# Tuning an antibody Fv against an HSR domain-containing protein

Target, an HSR domain-containing protein (possibly a single domain of it): MNVHEEIERLKYQMKLMRTIISKDEFPFYLFLLDHDFTEQQTRALHDVLYILNHRMKGTAAARDEHSISFYNAKVADIKLRNSLFSSPNHPLFSDAPPSYREFAAYASAVVPQDVNPDYLLMALNNQGVYPELCQLLLSQK

Starting antibody Fv: VH: QVQLVQSGAEVKKPGASVKVSCKAFGYDFTDYAIHWVRQAPGQGLEWVGWINPSKGETNYAQKFQGRVTMTRDTSISTAYMELSRLRSDDTAVYYCARGDKYLIDFDIWGQGTMVTVSS VL: DIQMTQSPSSVSASVGDRVTIACRASESIINSLNWYQQRPGKAPQLLIYAARLLESGVPSRFSGSGSGTDFTLTINSLQPEDFATYYCQQGLNLPATFGGGTKLEIK

Structure prediction before any mutation:
């Protein structure tokens, strides 16, 4: 079986599986499929969301030595995996509350070019992925 | 609704100083940066400097360092730019512009203040 | 400082035309590129931020693309109100720096 036949079979199988998935339960996963996210793009998006969510919690976040050390290790890992965020003093890693405009800018650097940040936030919120952060960011636009 | 309103046109002689005001309406003044950008007649845009209204922290373009002072009064939501030792090549429209805390983008602009320096 | 080079310096076009304007940074600015429109006698207005994100209220006939050092503003189906000067601006580092501008004139 040649590579073209295998790809067409996989496309059909993915199409069939997509029709089984509930839009009401999994709008974010369907959004990823609809916009052809790669695994690297999805991971980078989650990294942005994780950091912004931590910033949103601000002074309400745990301040003990273990929680701070865990967060710092996560930041270091993100910078190692993604050169777009490796710049010293990249504003993603500031202490201030997150904004919609910075989310839109950071996300647009790491997700597919056809992705609208508003629809991305709506899909995330509707699936319960960082829903408080998504609601905050959508209220600012 | 959201807007920046600047003081009126100024005519100055070489060696004088000018102070331009920029009053913010319709948003929390301390949540955004205020940038100053000038445009000489028939010319492009040139960044002058920036102020963080919350803490009063400033950054000035090197060519204006020592001649420009940016301040603010948070009680009346107003930013100020003072340019001293004026020269004829300082003749320009001076704009204030609102910037995001984290992005250097200018989403709201004042109407501009013409400063004319002539002998 | 990051130098911004804009081309062409002027372009003549007719209503309904598709126009493209190029902007180049002297070093990578990732996606930190903004586009402004300035109509005669008016303050600049933000059209696009982060290379491709439309500012609220900006018509969809405007689009931005590019990353790194090379960026493009495209106006599809040019309208009478689009005759203005356009500036790119890098937002990665202070001082903020602008391209030299592109004047779009009616043919």
């Amino acid at each position: 079986m040649n590579v073209h036949e295998e790809i067409e079979r996989l496309k059909y199988q993915m199409k069939l599986m997509r029709t089984i998935i509930s839009k009401d339960e999994f709008p974010f996963y369907l959004f990823l499929l609809d916009h052809d996210f790669t695994e690297q793009q999805t991971r980078a998006l989650h990294d942005v969301l994780y950091i912004l969510n931590h910033r949103m919690k601000g002074t309400a976040a745990a301040r003990d030595e273990h929680s701070i050390s865990f967060y710092n290790a996560k930041v270091a890992d993100i910078k190692l995996r993604n050169s777009l965020f490796s710049s010293p003093n990249h504003p993603l890693f500031s202490d201030a509350p997150p904004s919609y405009r910075e989310f839109a800018a950071y996300a647009s650097a790491v997700v597919p070019q056809d992705v609208n940040p508003d629809y991305l936030l709506m899909a995330l919120n509707n699936q319960g992925v960082y829903p408080e952060l998504c609601q905050l960011l959508l209220s600012q636009k | 609704q959201v807007q920046l309103v600047q003081s009126g046109a100024e005519v100055k002689k070489p060696g004088a100083s000018v102070k331009v005001s920029c009053k913010a309406f319709g948003y929390d003044f301390t949540d955004y940066a205020i940038h100053w950008v000038r445009q000489a007649p028939g010319q492009g845009l040139e960044w002058v400097g920036w102020i963080n209204p919350s803490k009063g922290e400033t950054n000035y373009a090197q060519k204006f360092q020592g001649r420009v002072t940016m301040t603010r009064d948070t009680s009346i939501s107003t930013a100020y730019m003072e340019l001293s030792r004026l020269r004829s090549d300082d003749t320009a429209v001076y704009y204030c512009a609102r910037g995001d805390k984290y992005l250097i983008d200018f989403d709201i602009w004042g109407q501009g203040t013409m400063v004319t320096v002539s002998s | 400082d990051i130098q911004m080079t804009q081309s062409p310096s002027s372009v003549s076009a007719s209503v309904g035309d598709r126009v493209t304007i190029a902007c180049r940074a002297s070093e990578s600015i990732i996606n930190s590129l903004n586009w402004y429109q300035q109509r005669p006698g008016k303050a600049p207005q933000l059209l696009i931020y982060a290379a491709r994100l439309l500012e609220s209220g900006v018509p969809s006939r405007f689009s931005g693309s590019g990353s790194g050092t090379d960026f493009t503003l495209t106006i599809n189906s040019l309208q009478p109100e689009d005759f203005a000067t356009y500036y790119c601006q890098q937002g990665l580092n202070l001082p903020a720096t602008f391209g030299g501008g592109t004047k779009l004139e009616i043919k």

Antibody residues carry H: for the heavy chain or L: for the light, and unprefixed residues belong to the target. Numbering is sequential along each chain, with no antibody scheme applied.

The site centers on a target helix bearing Arg101, Glu102, Ala104, Ala105, Ser108 and Ala109, with loops alongside. Arg101 forms salt bridges with H:Asp105 and L:Glu55, while CDR-H3, CDR-L1 and CDR-L2 each touch both helix and loops. However plausible they seem, all structures and binding effects here are computed rather than measured.

Each variant is built on and compared with the baseline, the best design so far.

## 1. L:Arg52Tyr

What happens when tyrosine replaces this CDR-L2 arginine?

Prediction: The variant is far less likely to bind, by the model. L:Arg52 lies against Gln113 and hydrogen-bonds to the backbone of Gln113 and Val115. Tyrosine probably cannot match arginine's several hydrogen-bond donors, though the variant has no reliable bound structure to confirm this.

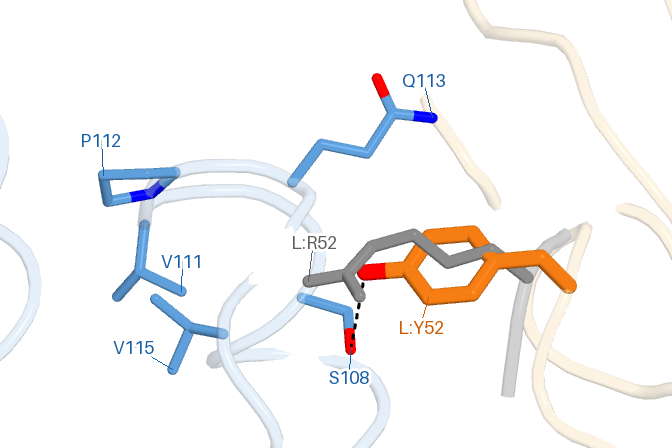
L:Arg52Tyr is shown with the old side chain in gray, the new in orange, and target residues including Gln113 and Val115 in blue. Here and below, any dashes link polar atoms that lie close in one sampled model; the description keeps to bonds found in a majority of the models.

## 2. L:Ile30Phe

How does an aromatic ring fare in place of this CDR-L1 isoleucine?

Prediction: Computed binding goes up, and the swap enters the baseline. Isoleucine touches Leu84, whereas phenylalanine also reaches Ser83. The broader packing apparently outweighs the loss of a hydrogen bond elsewhere, between H:Asp100 and Ser99.

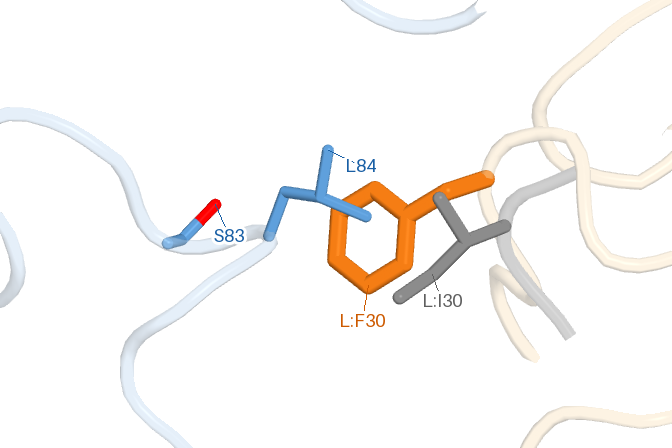
L:Ile30Phe appears with target Ser83 and Leu84.

## 3. L:Phe30Asn + L:Arg52Tyr

What if a small amide at L:30 accompanies tyrosine at L:52?

Prediction: Predicted affinity is much lower. The swaps remove the ring lying on Ser83 and Leu84 and the arginine holding the target backbone, and no trustworthy complex emerges. The tyrosine is already costly alone, so asparagine's share is unknown.

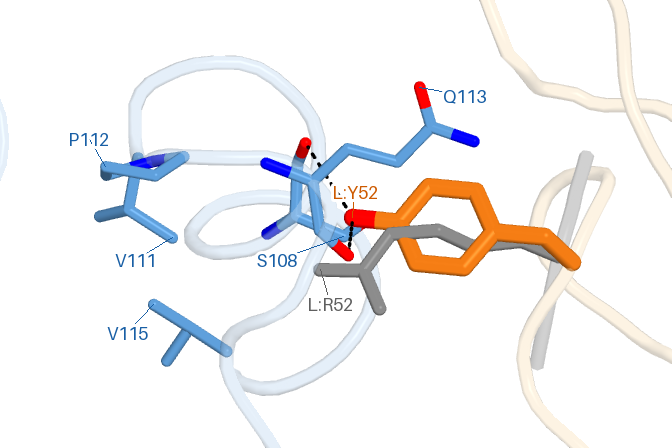
L:Arg52Tyr is drawn with target Ser108, Gln113 and Val115.

## 4. H:Leu103Phe

What does a larger hydrophobic side chain do here in CDR-H3?

Prediction: The swap is predicted to destabilize the complex severely. H:Leu103 nestles against Arg101, Glu102 and Ala105. A rigid ring may be too bulky for that spot on the helix, although its placement is uncertain.

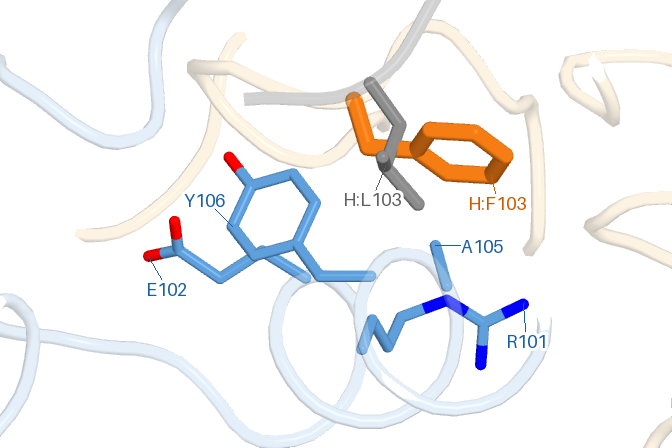
H:Leu103Phe is shown with target Arg101, Glu102, Ala105 and Tyr106.

## 5. L:Phe30Tyr

What follows from adding a hydroxyl to the CDR-L1 ring?

Prediction: Computed binding goes down sharply. Tyrosine keeps the contact with Leu84 but loses Ser83. Its hydroxyl may be partly buried without a partner, but the contacts alone do not explain so large a drop.

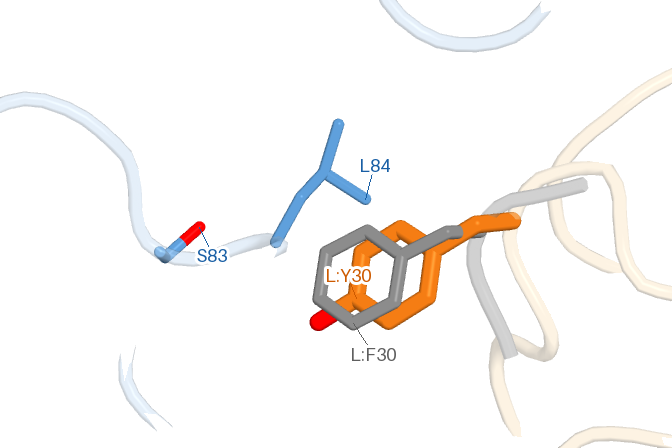
L:Phe30Tyr appears with target Ser83 and Leu84.

## 6. H:Tyr102His + L:Leu53Asn

How do histidine in CDR-H3 and asparagine in CDR-L2 fare together?

Prediction: This variant is predicted to bind far worse. In the baseline, H:Tyr102 touches Pro91, Ala96, Ser99 and Glu102 and hydrogen-bonds to the Pro97 backbone, while L:Leu53 covers Ala104, Ser108 and Pro117. Lost nonpolar packing is a plausible cause, but the new contacts are unresolved and neither swap can be singled out.

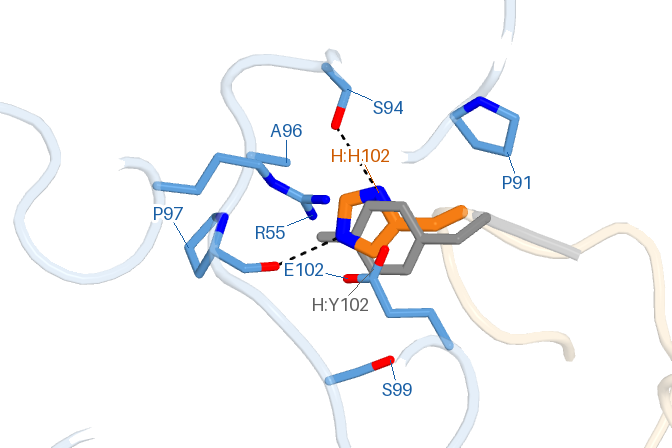
H:Tyr102His is drawn with target Pro91, Ala96, Pro97 and Glu102.

## 7. H:Asp100Glu

What if this CDR-H3 acid gains one carbon of reach?

Prediction: By the model, the variant is much less likely to bind. H:Asp100 only grazes Ser99 and Arg101, and the glutamate version cannot be placed reliably. Such light contacts leave the result unexplained.

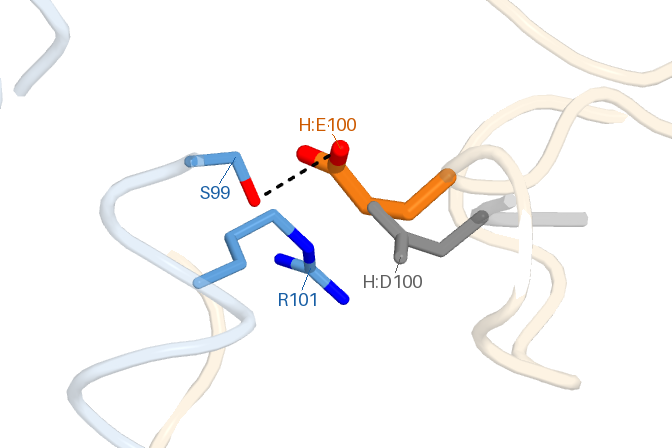
H:Asp100Glu appears with target Ser99 and Arg101.

## 8. H:Tyr102Leu

How does leucine compare with the CDR-H3 tyrosine?

Prediction: Predicted affinity is lower. Of tyrosine's partners, leucine keeps only Pro91, and its side chain cannot hydrogen-bond to Pro97. L:Phe30 also loses touch with Ser83. The thinner interface probably accounts for the decline.

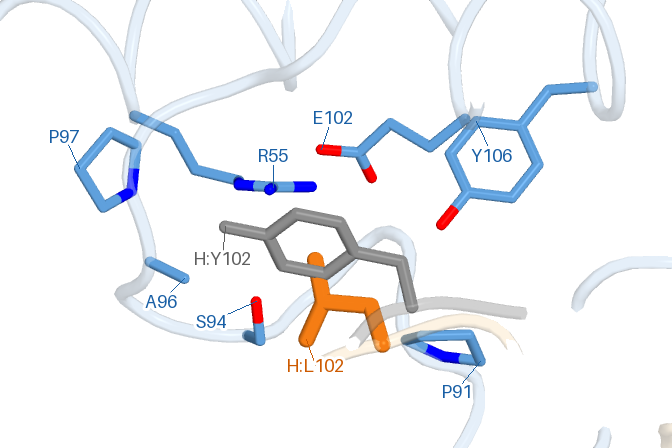
H:Tyr102Leu is shown with target Pro91, Ala96, Pro97 and Glu102.

## 9. L:Tyr49Trp

What does tryptophan do at this framework position bordering CDR-L2?

Prediction: The swap is predicted to stabilize the complex, and it joins L:Ile30Phe in the baseline. Tyrosine rests on Arg101, and tryptophan extends that contact to Ala104 and Ala105. These small alanines likely leave an open, nonpolar surface that suits the wider ring.

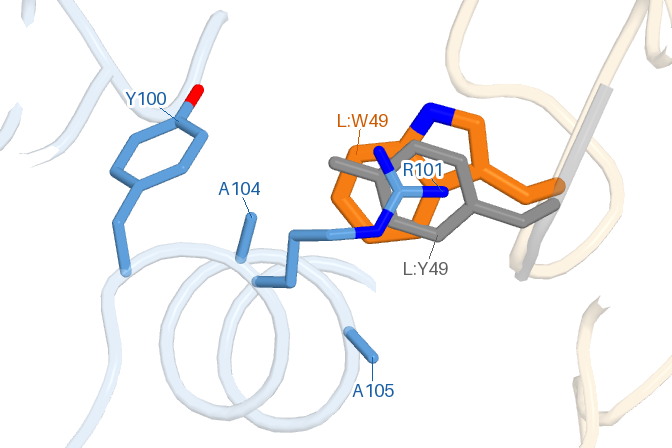
L:Tyr49Trp is drawn with target Arg101, Ala104 and Ala105.

## 10. H:Tyr102Leu + H:Asp105Glu

What happens when leucine at H:102 comes with a longer acid at H:105?

Prediction: Computed binding is essentially unchanged, and the baseline stays. H:Glu105 preserves the salt bridge to Arg101. Leucine touches Pro91 and Glu102 but gives up tyrosine's other contacts, which now include a hydrogen bond to Arg55. Glutamate might offset that loss, but the baseline has also changed since variant 8, so the cause is unclear.

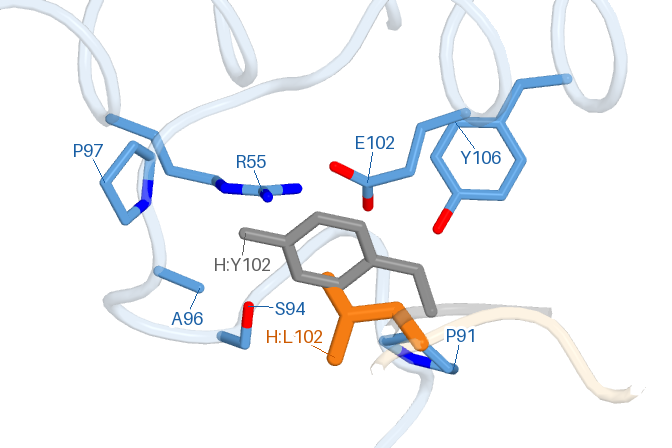
H:Tyr102Leu appears with target Arg55, Pro91 and Glu102.

## 11. L:Leu53Glu

How does a negative charge fare at this CDR-L2 position?

Prediction: The variant is predicted to bind much worse. Leucine sits on the largely nonpolar patch of Ala104, Ser108 and Pro117. No dependable arrangement emerges for glutamate, which would presumably shed water there without a compensating charge.

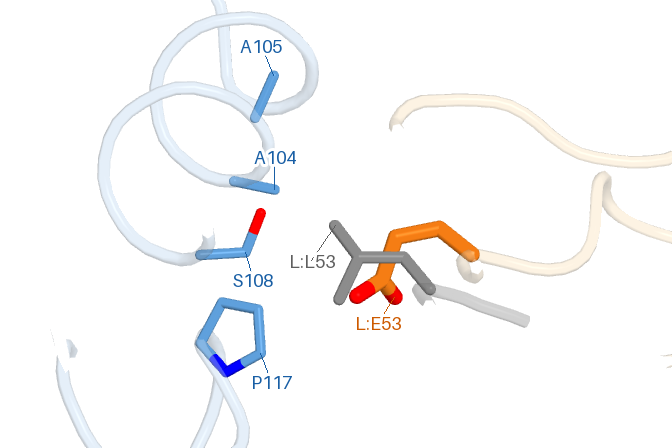
L:Leu53Glu is shown with target Ala104, Ser108 and Pro117.

## 12. H:Gly99Ser + H:Tyr102Gln

What comes of placing serine and glutamine in CDR-H3?

Prediction: Predicted affinity is higher, and both swaps enter the baseline. Glutamine retains packing with Pro91 and Glu102, and trades tyrosine's hydrogen bonds to Arg55 and Pro97 for one to Ser94. H:Asp100 also regains its bond to target Ser99. Neither glycine nor serine at H:99 contacts the target consistently, though serine might restrain the loop. Either swap, or both, could be responsible.

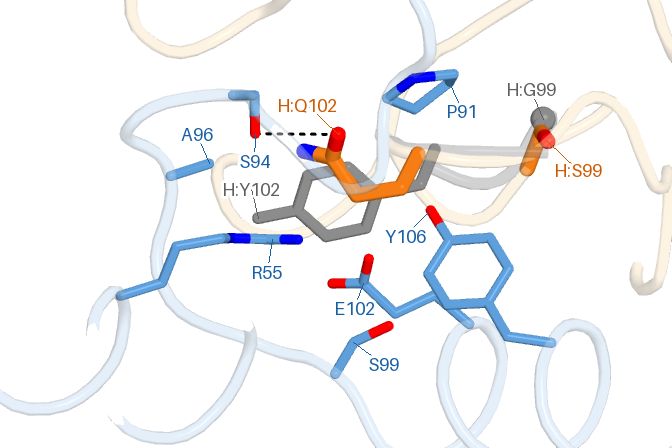
H:Gly99Ser + H:Tyr102Gln is drawn with target Pro91, Ser94, Ser99 and Glu102.

## 13. L:Asn31Phe + L:Trp49Met

What if CDR-L1 gains a ring while the framework gives one up?

Prediction: The pair is predicted to destabilize the complex greatly. Phenylalanine keeps Ala109 and reaches Leu84, but forfeits asparagine's hydrogen bonds to Ser108 and the Ala105 backbone. Methionine holds Arg101 but loses Ala104.

Elsewhere, L:Arg52 loses its bond to Val115, H:Asp107 takes over from H:Asp100 against Arg101, and H:Asp100 comes close to the like-charged Glu102. Lost hydrogen bonds and repulsion may both contribute, and the two swaps cannot be separated.

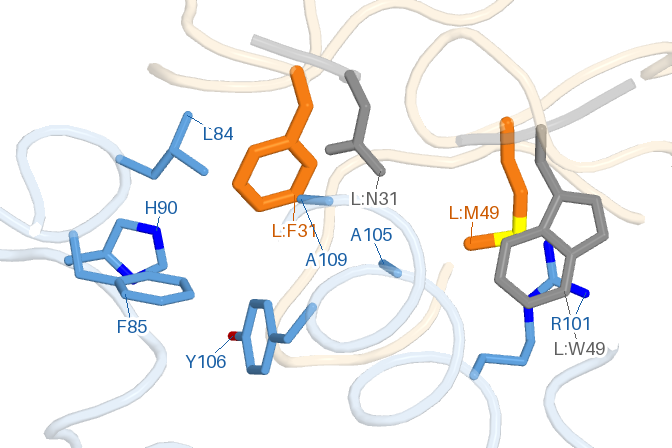
L:Asn31Phe + L:Trp49Met appears with target Leu84, Arg101, Ala105 and Ala109.

## 14. L:Leu53Val

How does a shorter, still hydrophobic side chain do at L:53?

Prediction: Computed binding goes down steeply, so the baseline stands. Valine's contacts cannot be read with confidence, but it may fall short of spanning Ala104, Ser108 and Pro117 as leucine does. Alongside the glutamate and asparagine variants, this suggests that both shape and nonpolar character matter.

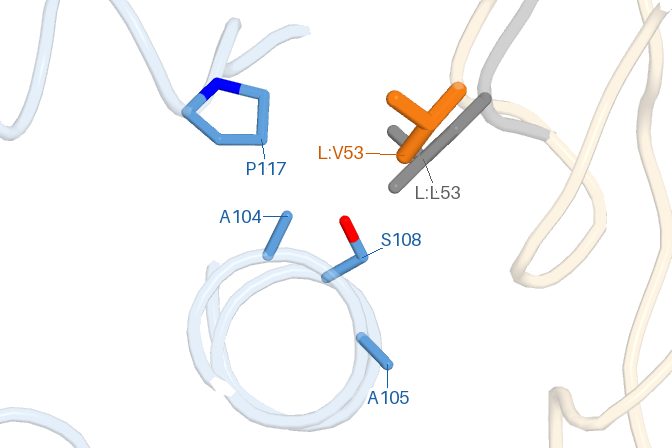
L:Leu53Val is shown with target Ala104, Ser108 and Pro117.

## The final design and what the target favors

The best design is variant 12, which carries L:Ile30Phe + L:Tyr49Trp + H:Gly99Ser + H:Tyr102Gln. It is predicted to bind far better than the start, with a confidently modelled interface.

Final sequence: VH: QVQLVQSGAEVKKPGASVKVSCKAFGYDFTDYAIHWVRQAPGQGLEWVGWINPSKGETNYAQKFQGRVTMTRDTSISTAYMELSRLRSDDTAVYYCARSDKQLIDFDIWGQGTMVTVSS VL: DIQMTQSPSSVSASVGDRVTIACRASESIFNSLNWYQQRPGKAPQLLIWAARLLESGVPSRFSGSGSGTDFTLTINSLQPEDFATYYCQQGLNLPATFGGGTKLEIK

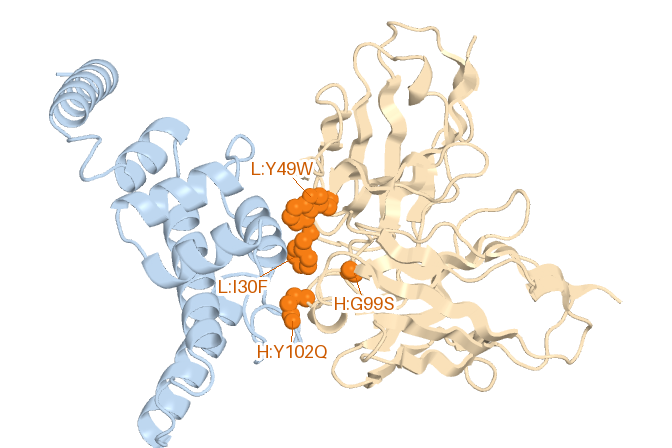
The final complex shows the target in pale blue, the binder in pale orange, and side chains that differ from the start as orange spheres.

Along the target helix, the predictions favor closely fitted hydrophobic side chains: leucines at H:103 and L:53, and tryptophan at L:49. Acids at H:105 and L:55 pair with Arg101, and L:Asn31 supplies hydrogen bonds.

At the target loops, they favor phenylalanine at L:30 against Ser83 and Leu84, and arginine at L:52 to hold the backbone of Gln113 and Val115. In CDR-H3, they favor glutamine at H:102 together with serine at H:99, keeping aspartate at H:100.

They disfavor tyrosine at L:52 and a negative charge at L:53. They also warn against seemingly modest swaps: a hydroxyl on the L:30 ring, a shorter side chain at L:53, a longer acid at H:100, or phenylalanine at H:103.